# A minibinder against a DUF1413 protein from Listeria booriae

The starting design was an 88-residue helical minibinder that lay against its target mainly by its third helix. That target was the DUF1413 domain-containing protein of Listeria booriae, possibly just one domain of it. All structures and binding effects here were computed, not measured, and may be mistaken.

Target sequence: MITLNELVAKCDTLDSQQKFRCRDLVAAVDWNREKRGKRIKIGSNFFDLVEAGEIEGVKALEKDSQNAQVYIKE

Starting binder sequence: MTKKERRIEVSERLRRLLEEGRDIEASSMASAAEADRAGERELELFLNIVWVRGYLIYKATGGDSAETRRQLKQLLDEYIEKVKRSPN

Predicted starting complex, target first:
Amino acid sequence: MITLNELVAKCDTLDSQQKFRCRDLVAAVDWNREKRGKRIKIGSNFFDLVEAGEIEGVKALEKDSQNAQVYIKE
Amino acid sequence: MTKKERRIEVSERLRRLLEEGRDIEASSMASAAEADRAGERELELFLNIVWVRGYLIYKATGGDSAETRRQLKQLLDEYIEKVKRSPN
């Protein structure tokens, strides 16, 4: 199971200027194991935290060509 | 139950759980899940902020659970006061 806290903690491991999506913060097997609805909810909650300024050094960029929300570690 | 009443009730309950020494992450996540089930998106966001801040404080203090709880209770008190001042 993946959690919002796990995603937030993983941001500490990112290199400066590294671009990422939520799915990039966890092992692919763990992400793919979660139900689609759960993945959407976690993604929405993570976006809300970024926009609220609660995740230090992380900024939302525009969505990519696959309509996935992209972030950058500053 | 009104949105204002729910925000106060849920936040006060979380504050009591933290004061009683209940697990910070589990208590905060359960409260956020309760807000989610009630369709209270602003409250859910606030409760997610509570446990994110708990993570950050715990890390910054070198694992000081008592100090982390003190700061989270203060955050909850400030939110509750803000909600009480707002219109319904």

In the middle of the interface, the binder's Asn48, Trp51, Val52 and Tyr55 covered a largely nonpolar patch formed by the target's Leu4, Asn5, Val8, Ala9 and Leu49. The binder's Leu45 rested against target Asp48, and its Ile49 against target Glu54.

Salt bridges surrounded this center. The binder's Asp36 and Glu44 both paired with target Lys41, and its Arg53 with target Glu54. Its Lys59 paired with target Asp12, which also accepted a hydrogen bond from the binder's Tyr55.

Every swap was made in the binder, and each mutant was built on, and compared with, the best design so far.

## Along the binder's third helix

I'd call Leu45Phe a loser for predicted binding, so it was dropped. Leucine had lain against target Asp48, and phenylalanine did the same without finding another partner. A rigid ring may have fitted less comfortably beside that carboxylate, though the contacts alone did not explain the loss.

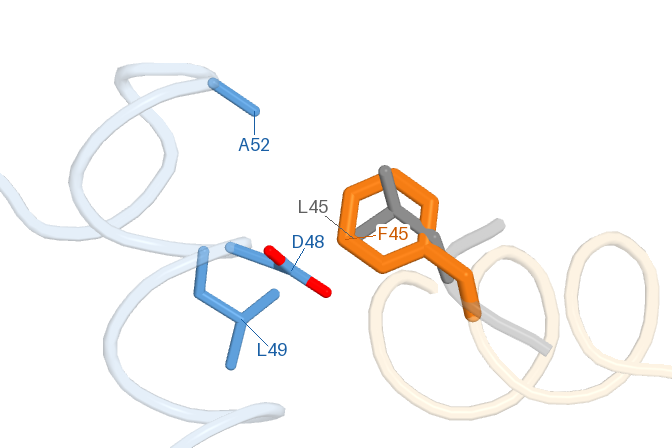
Leu45Phe beside target Asp48, Leu49 and Ala52, with the old side chain in gray, the new one in orange and target residues in blue. Dashes in these pictures mark polar contacts in a single prediction; the description keeps to bonds found in a majority of the models.

The predicted consequence of Glu44Met was greatly weakened binding. Glutamate, on the third helix, had formed a salt bridge with target Lys41, whereas the mutant could not be placed reliably on the target. Methionine has similar reach but no charge, which suggested that the ion pair helped anchor the binder.

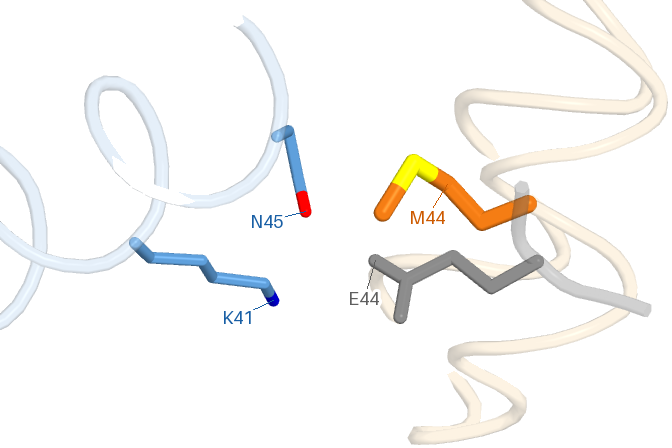
Glu44Met with target Lys41 and Asn45.

Tyr55His was flagged for a predicted loss of affinity. Tyrosine had covered target Val8 and Ala9 and hydrogen-bonded to target Asp12, while histidine only grazed target Asn5 and Ala9. The binder's Val52 also lost touch with target Val8, and a new salt bridge from binder Arg41 to target Asp48 did not compensate. The smaller, more polar ring probably made a poor cover for this nonpolar surface. The starting design remained the best so far.

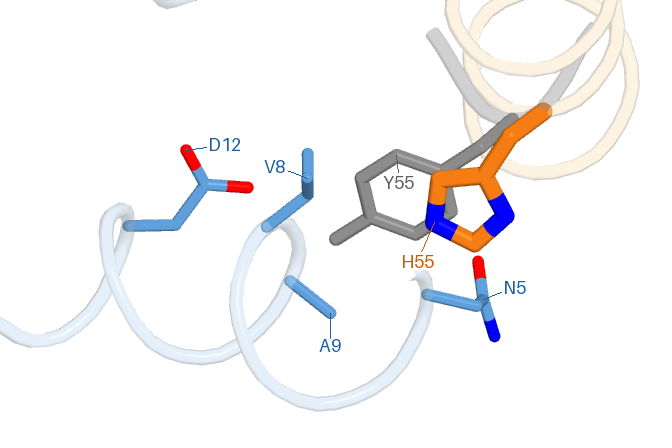
Tyr55His with target Asn5, Val8, Ala9 and Asp12.

## The central patch and the binder's outlying positions

Looking at Glu40Asp, Trp51Ala, Tyr58Ser and Gln74Ala together, the computed binding verdict was favorable, and this mutant became the best design so far. Only position 51 touched the target. Tryptophan had leaned on target Leu4 and Asn5, whereas alanine made a backbone hydrogen bond to that asparagine. Elsewhere, the binder's Tyr55 lost its contact with target Val8.

Removing the bulky indole may have let the helix settle closer. However, the swaps at 40 in a loop, 58 on the third helix and 74 on the fourth came along too, so no single change could take the credit.

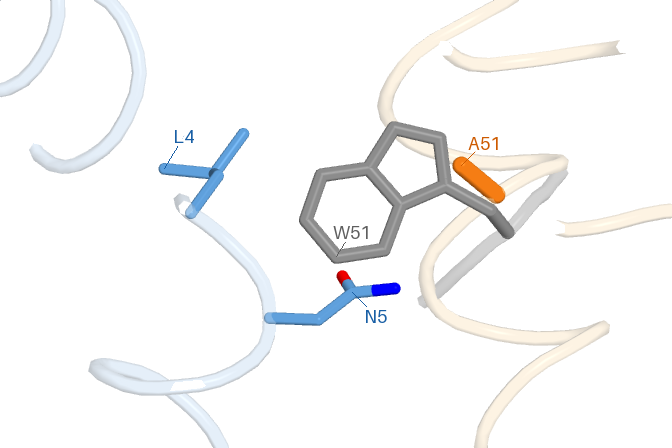
Trp51Ala with target Leu4 and Asn5.

Leu45Tyr went down as probably a much worse binder. Leucine's contact with target Asp48 gave way to a complex with no dependable arrangement. Both aromatic replacements had now fared badly, suggesting that this site suited a moderate aliphatic side chain better than a ring.

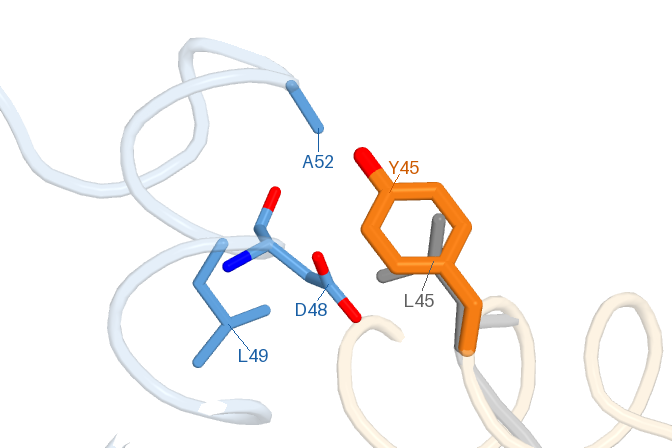
Leu45Tyr, laid onto the earlier design's pose, with target Asp48, Leu49 and Ala52.

I'd call Glu12Arg neutral for predicted binding, and it was not kept. This position on the binder's first helix made no lasting contact with the target as either residue, which plausibly explained why even a charge reversal mattered so little.

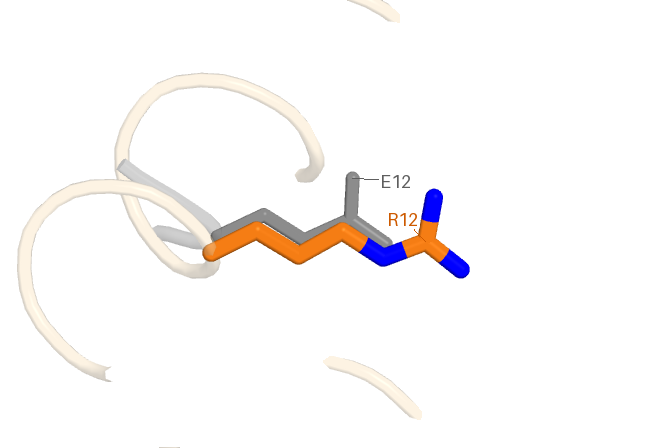
Glu12Arg, with no target residue near enough to be drawn.

The modelled consequence of Val52Ile was sharply weakened binding. Valine had nestled against target Val8 and Leu49. Isoleucine kept both contacts and also reached target Asn5. The additional contact was evidently no benefit: in a snug site, one more carbon may be enough to push neighboring residues out of their best positions.

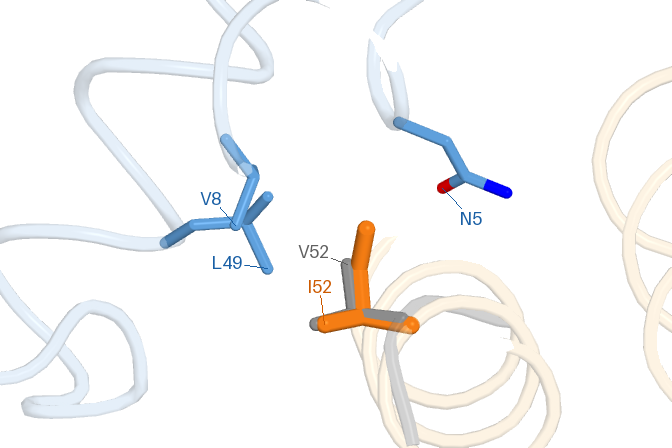
Val52Ile with target Asn5, Val8 and Leu49.

## The charged rim and the helix behind it

Asp36Gln was flagged for a large predicted loss of affinity. Aspartate, on the binder's second helix, had both touched target Lys41 and formed a salt bridge with it. Glutamine kept only the touch. The binder's Arg41 no longer sat near that lysine, but any relief of repulsion was insufficient. As at position 44, the negative charge appeared to matter.

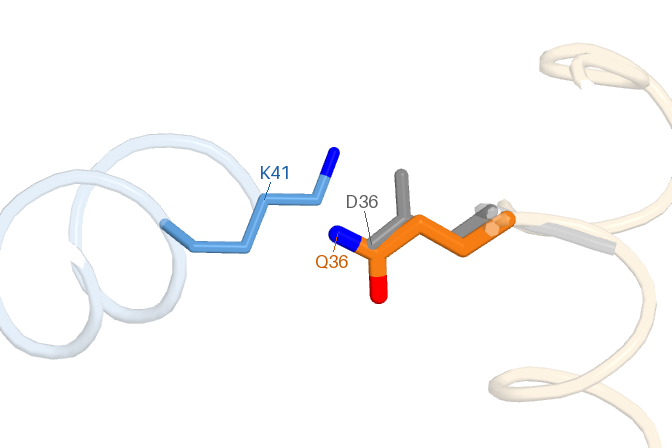
Asp36Gln with target Lys41.

Looking at Thr68Val, the predicted binding verdict was favorable, and it joined the best design so far. Neither residue, on the fourth helix, made steady contact with the target, yet the binder's Tyr55 regained its contact with target Val8. Replacing a hydroxyl with a methyl group may have improved the binder's internal packing and so adjusted the third helix.

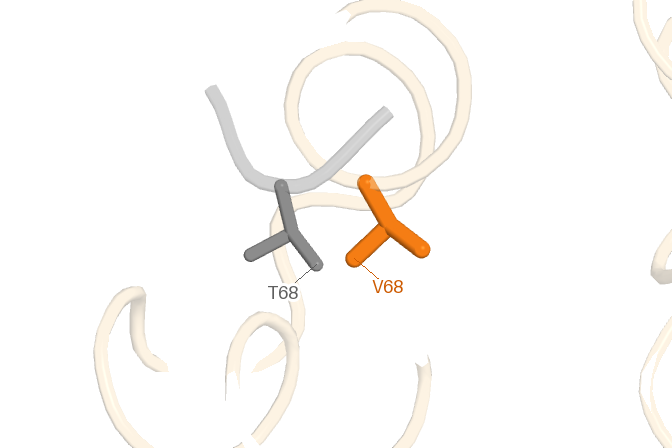
Thr68Val, with the old binder laid onto the new pose and no target residue close enough to show.

Lys59His went down as probably a much poorer binder. Lysine, on the third helix, had formed a salt bridge with target Asp12. Histidine, shorter and mostly uncharged at neutral pH, held no steady contact. The binder's Tyr55 also slipped off target Val8, so the bridge may have helped hold this end of the helix against the central patch.

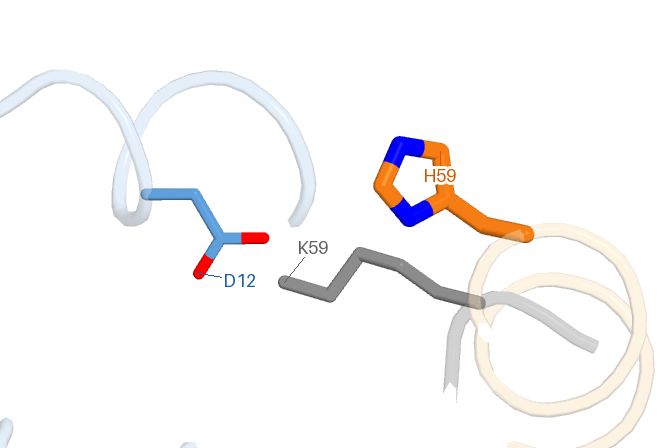
Lys59His with target Asp12.

I'd call Glu44Trp a heavy loser for predicted binding. The salt bridge to target Lys41 was gone, and no trustworthy docking emerged. Flexible methionine and bulky tryptophan had given the same result, pointing to the missing carboxylate as the likely common cause.

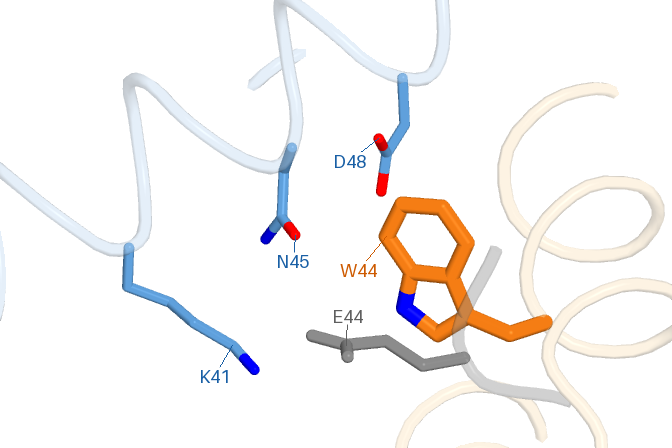
Glu44Trp with target Lys41, Asn45 and Asp48.

## Around the target's Leu4, Asn5 and Val8

The computed consequence of Tyr55Leu was preserved binding, and tyrosine stayed. In the best design so far, tyrosine lay against target Asn5, Val8 and Ala9, and leucine reached all the same residues. Taken with the earlier histidine mutant, this suggested that nonpolar coverage mattered more here than an aromatic ring.

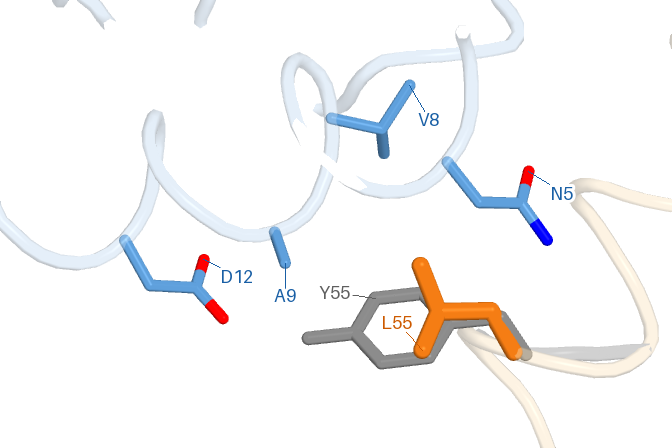
Tyr55Leu with target Asn5, Val8, Ala9 and Asp12.

Asn48Glu was flagged for a steep predicted drop in affinity. The binder's asparagine had rested on target Leu4. Glutamate kept that contact and also touched and hydrogen-bonded to target Asn45. A charged group is costly to strip of water, and one new hydrogen bond may not have repaid the price of placing it beside a leucine.

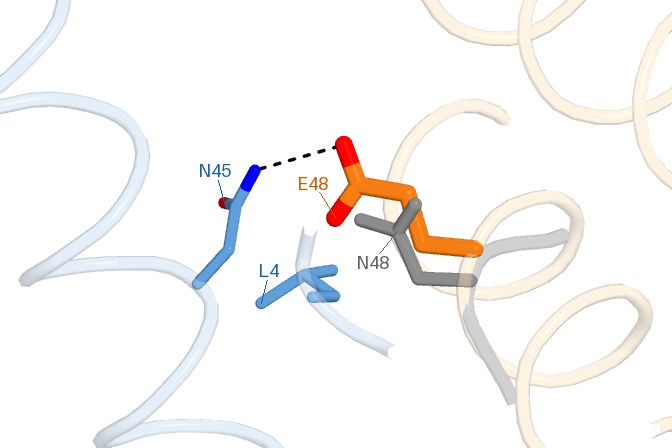
Asn48Glu with target Leu4 and Asn45.

Looking at Glu25Asp, Glu44Gln, Leu45Val and Val52Ser as a group, the predicted binding verdict was strongly unfavorable. Beforehand, the binder's Glu25, on the second helix, had hydrogen-bonded to target Asn5. Its Glu44 had paired with target Lys41, its Leu45 had met target Asp48, and its Val52 had covered target Val8 and Leu49.

The mutant had no convincing placement. Losing the charge at 44 might have been enough, but shortening two side chains and putting a polar serine in the nonpolar center could also have contributed.

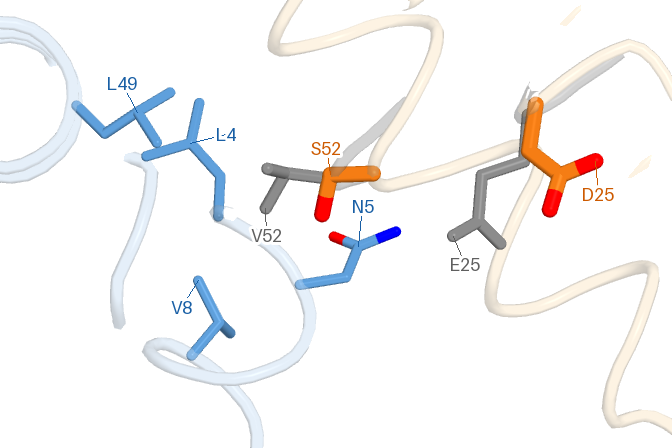
Val52Ser and Glu25Asp, laid onto the earlier design's pose, with target Leu4, Asn5, Val8 and Leu49.

The combination of Glu25Gln, Asp36Ile, Ala51Val and Lys59Asn went down as probably a far worse binder. Positions 25 and 51 both lost their hydrogen bonds to target Asn5 and merely brushed it. Isoleucine still touched target Lys41 but could not form a salt bridge, and asparagine lost hold of target Asp12. The result agreed with the single swaps at 36 and 59, although blame could not be divided among the four.

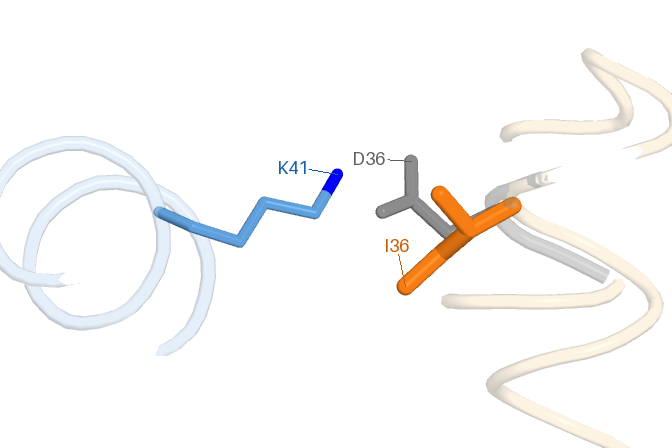
Asp36Ile with target Lys41.

## The target's Lys41 and the binder's fourth helix

I'd call Asp36Glu a loser for predicted binding, though a less severe one than Asp36Gln. Like aspartate, glutamate touched target Lys41 and formed a salt bridge with it, so the contacts did not account for the drop. Perhaps charge was only part of the requirement, and the shorter aspartate held it in a better position.

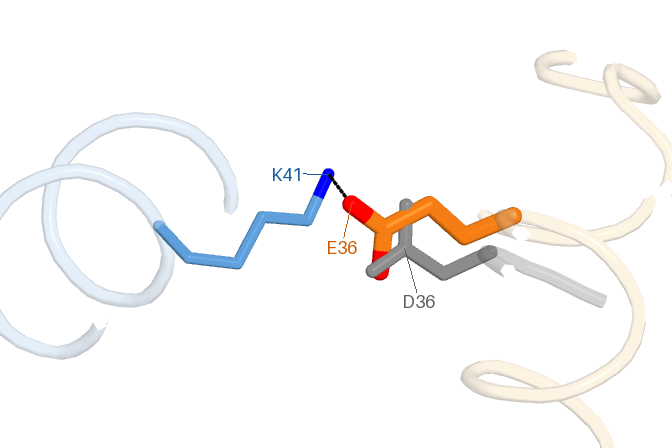
Asp36Glu with target Lys41.

The predicted consequence of Arg41Asn was essentially unchanged binding, and arginine stayed. This binder arginine, on the third helix, had placed its positive charge near the target's Lys41, while asparagine only skimmed that residue. Removing an apparent repulsion brought no gain, possibly because the nearby acidic side chains already offset it.

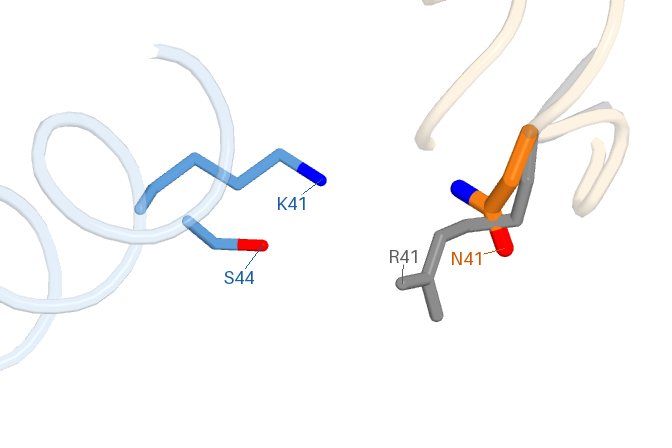
Arg41Asn with target Lys41 and Ser44.

Lys73Met was flagged for a predicted gain in affinity and was carried forward. Neither side chain, on the fourth helix, had lasting contact with the target. The binder's Glu25, however, gained a hydrogen bond to target Thr3 and now lay against target Asn5. The effect was presumably indirect, perhaps through methionine changing how the binder's helices fitted together.

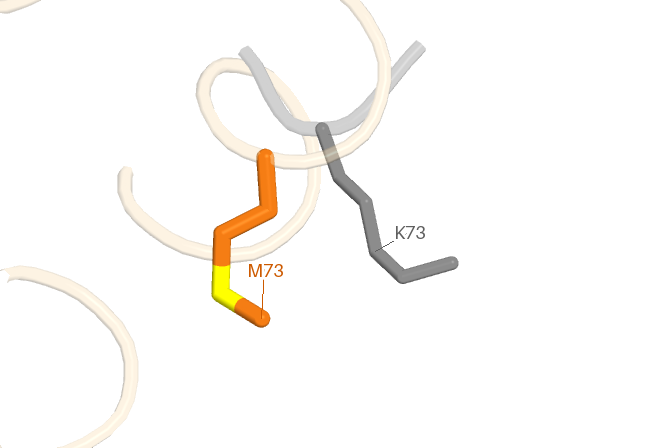
Lys73Met, with no target residue within drawing range.

## The whole interface

The best design overall carried Glu40Asp, Trp51Ala, Tyr58Ser, Thr68Val, Lys73Met and Gln74Ala. It was predicted to bind far better than the starting design, and its interface was modelled with confidence.

Final binder sequence: MTKKERRIEVSERLRRLLEEGRDIEASSMASAAEADRAGDRELELFLNIVAVRGYLISKATGGDSAEVRRQLMALLDEYIEKVKRSPN

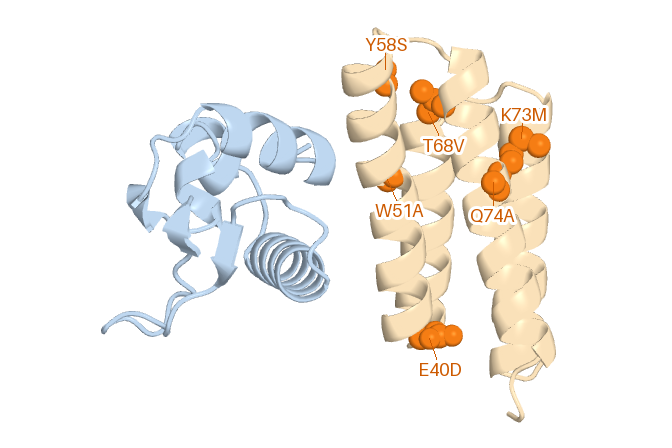
The final complex, with the target in pale blue, the binder in pale orange and side chains that differ from the start as orange spheres.

In this complex, the binder's Met29 joined Glu25 at target Thr3. The binder's Arg41, still near target Lys41, also hydrogen-bonded to target Ser44 and formed a salt bridge with target Asp48.

## What this target wanted from a binder

The predictions favored a closely fitted center held by salt bridges at its edges. Target Lys41 called for acidic partners, with aspartate at binder position 36 and glutamate at 44, and target Asp12 called for lysine at 59. The binder's Ile49 and Arg53 met target Glu54 in both the starting and final designs, but were never tested.

In the center, the favored binder residues were leucine at 45, neutral asparagine at 48, valine at 52, and tyrosine or leucine at 55. Alanine at 51 and glutamate at 25 suited the area around target Asn5, although neither was tested alone. Behind the interface, nonpolar residues at 68 and 73 helped without steadily touching the target.

The predictions argued against removing the charges at binder positions 36, 44 or 59, lengthening the side chain at 36 or 52, and placing an aromatic ring at 45, glutamate at 48 or histidine at 55. Extra contacts were not enough when a side chain's size or charge seemed ill suited to its site.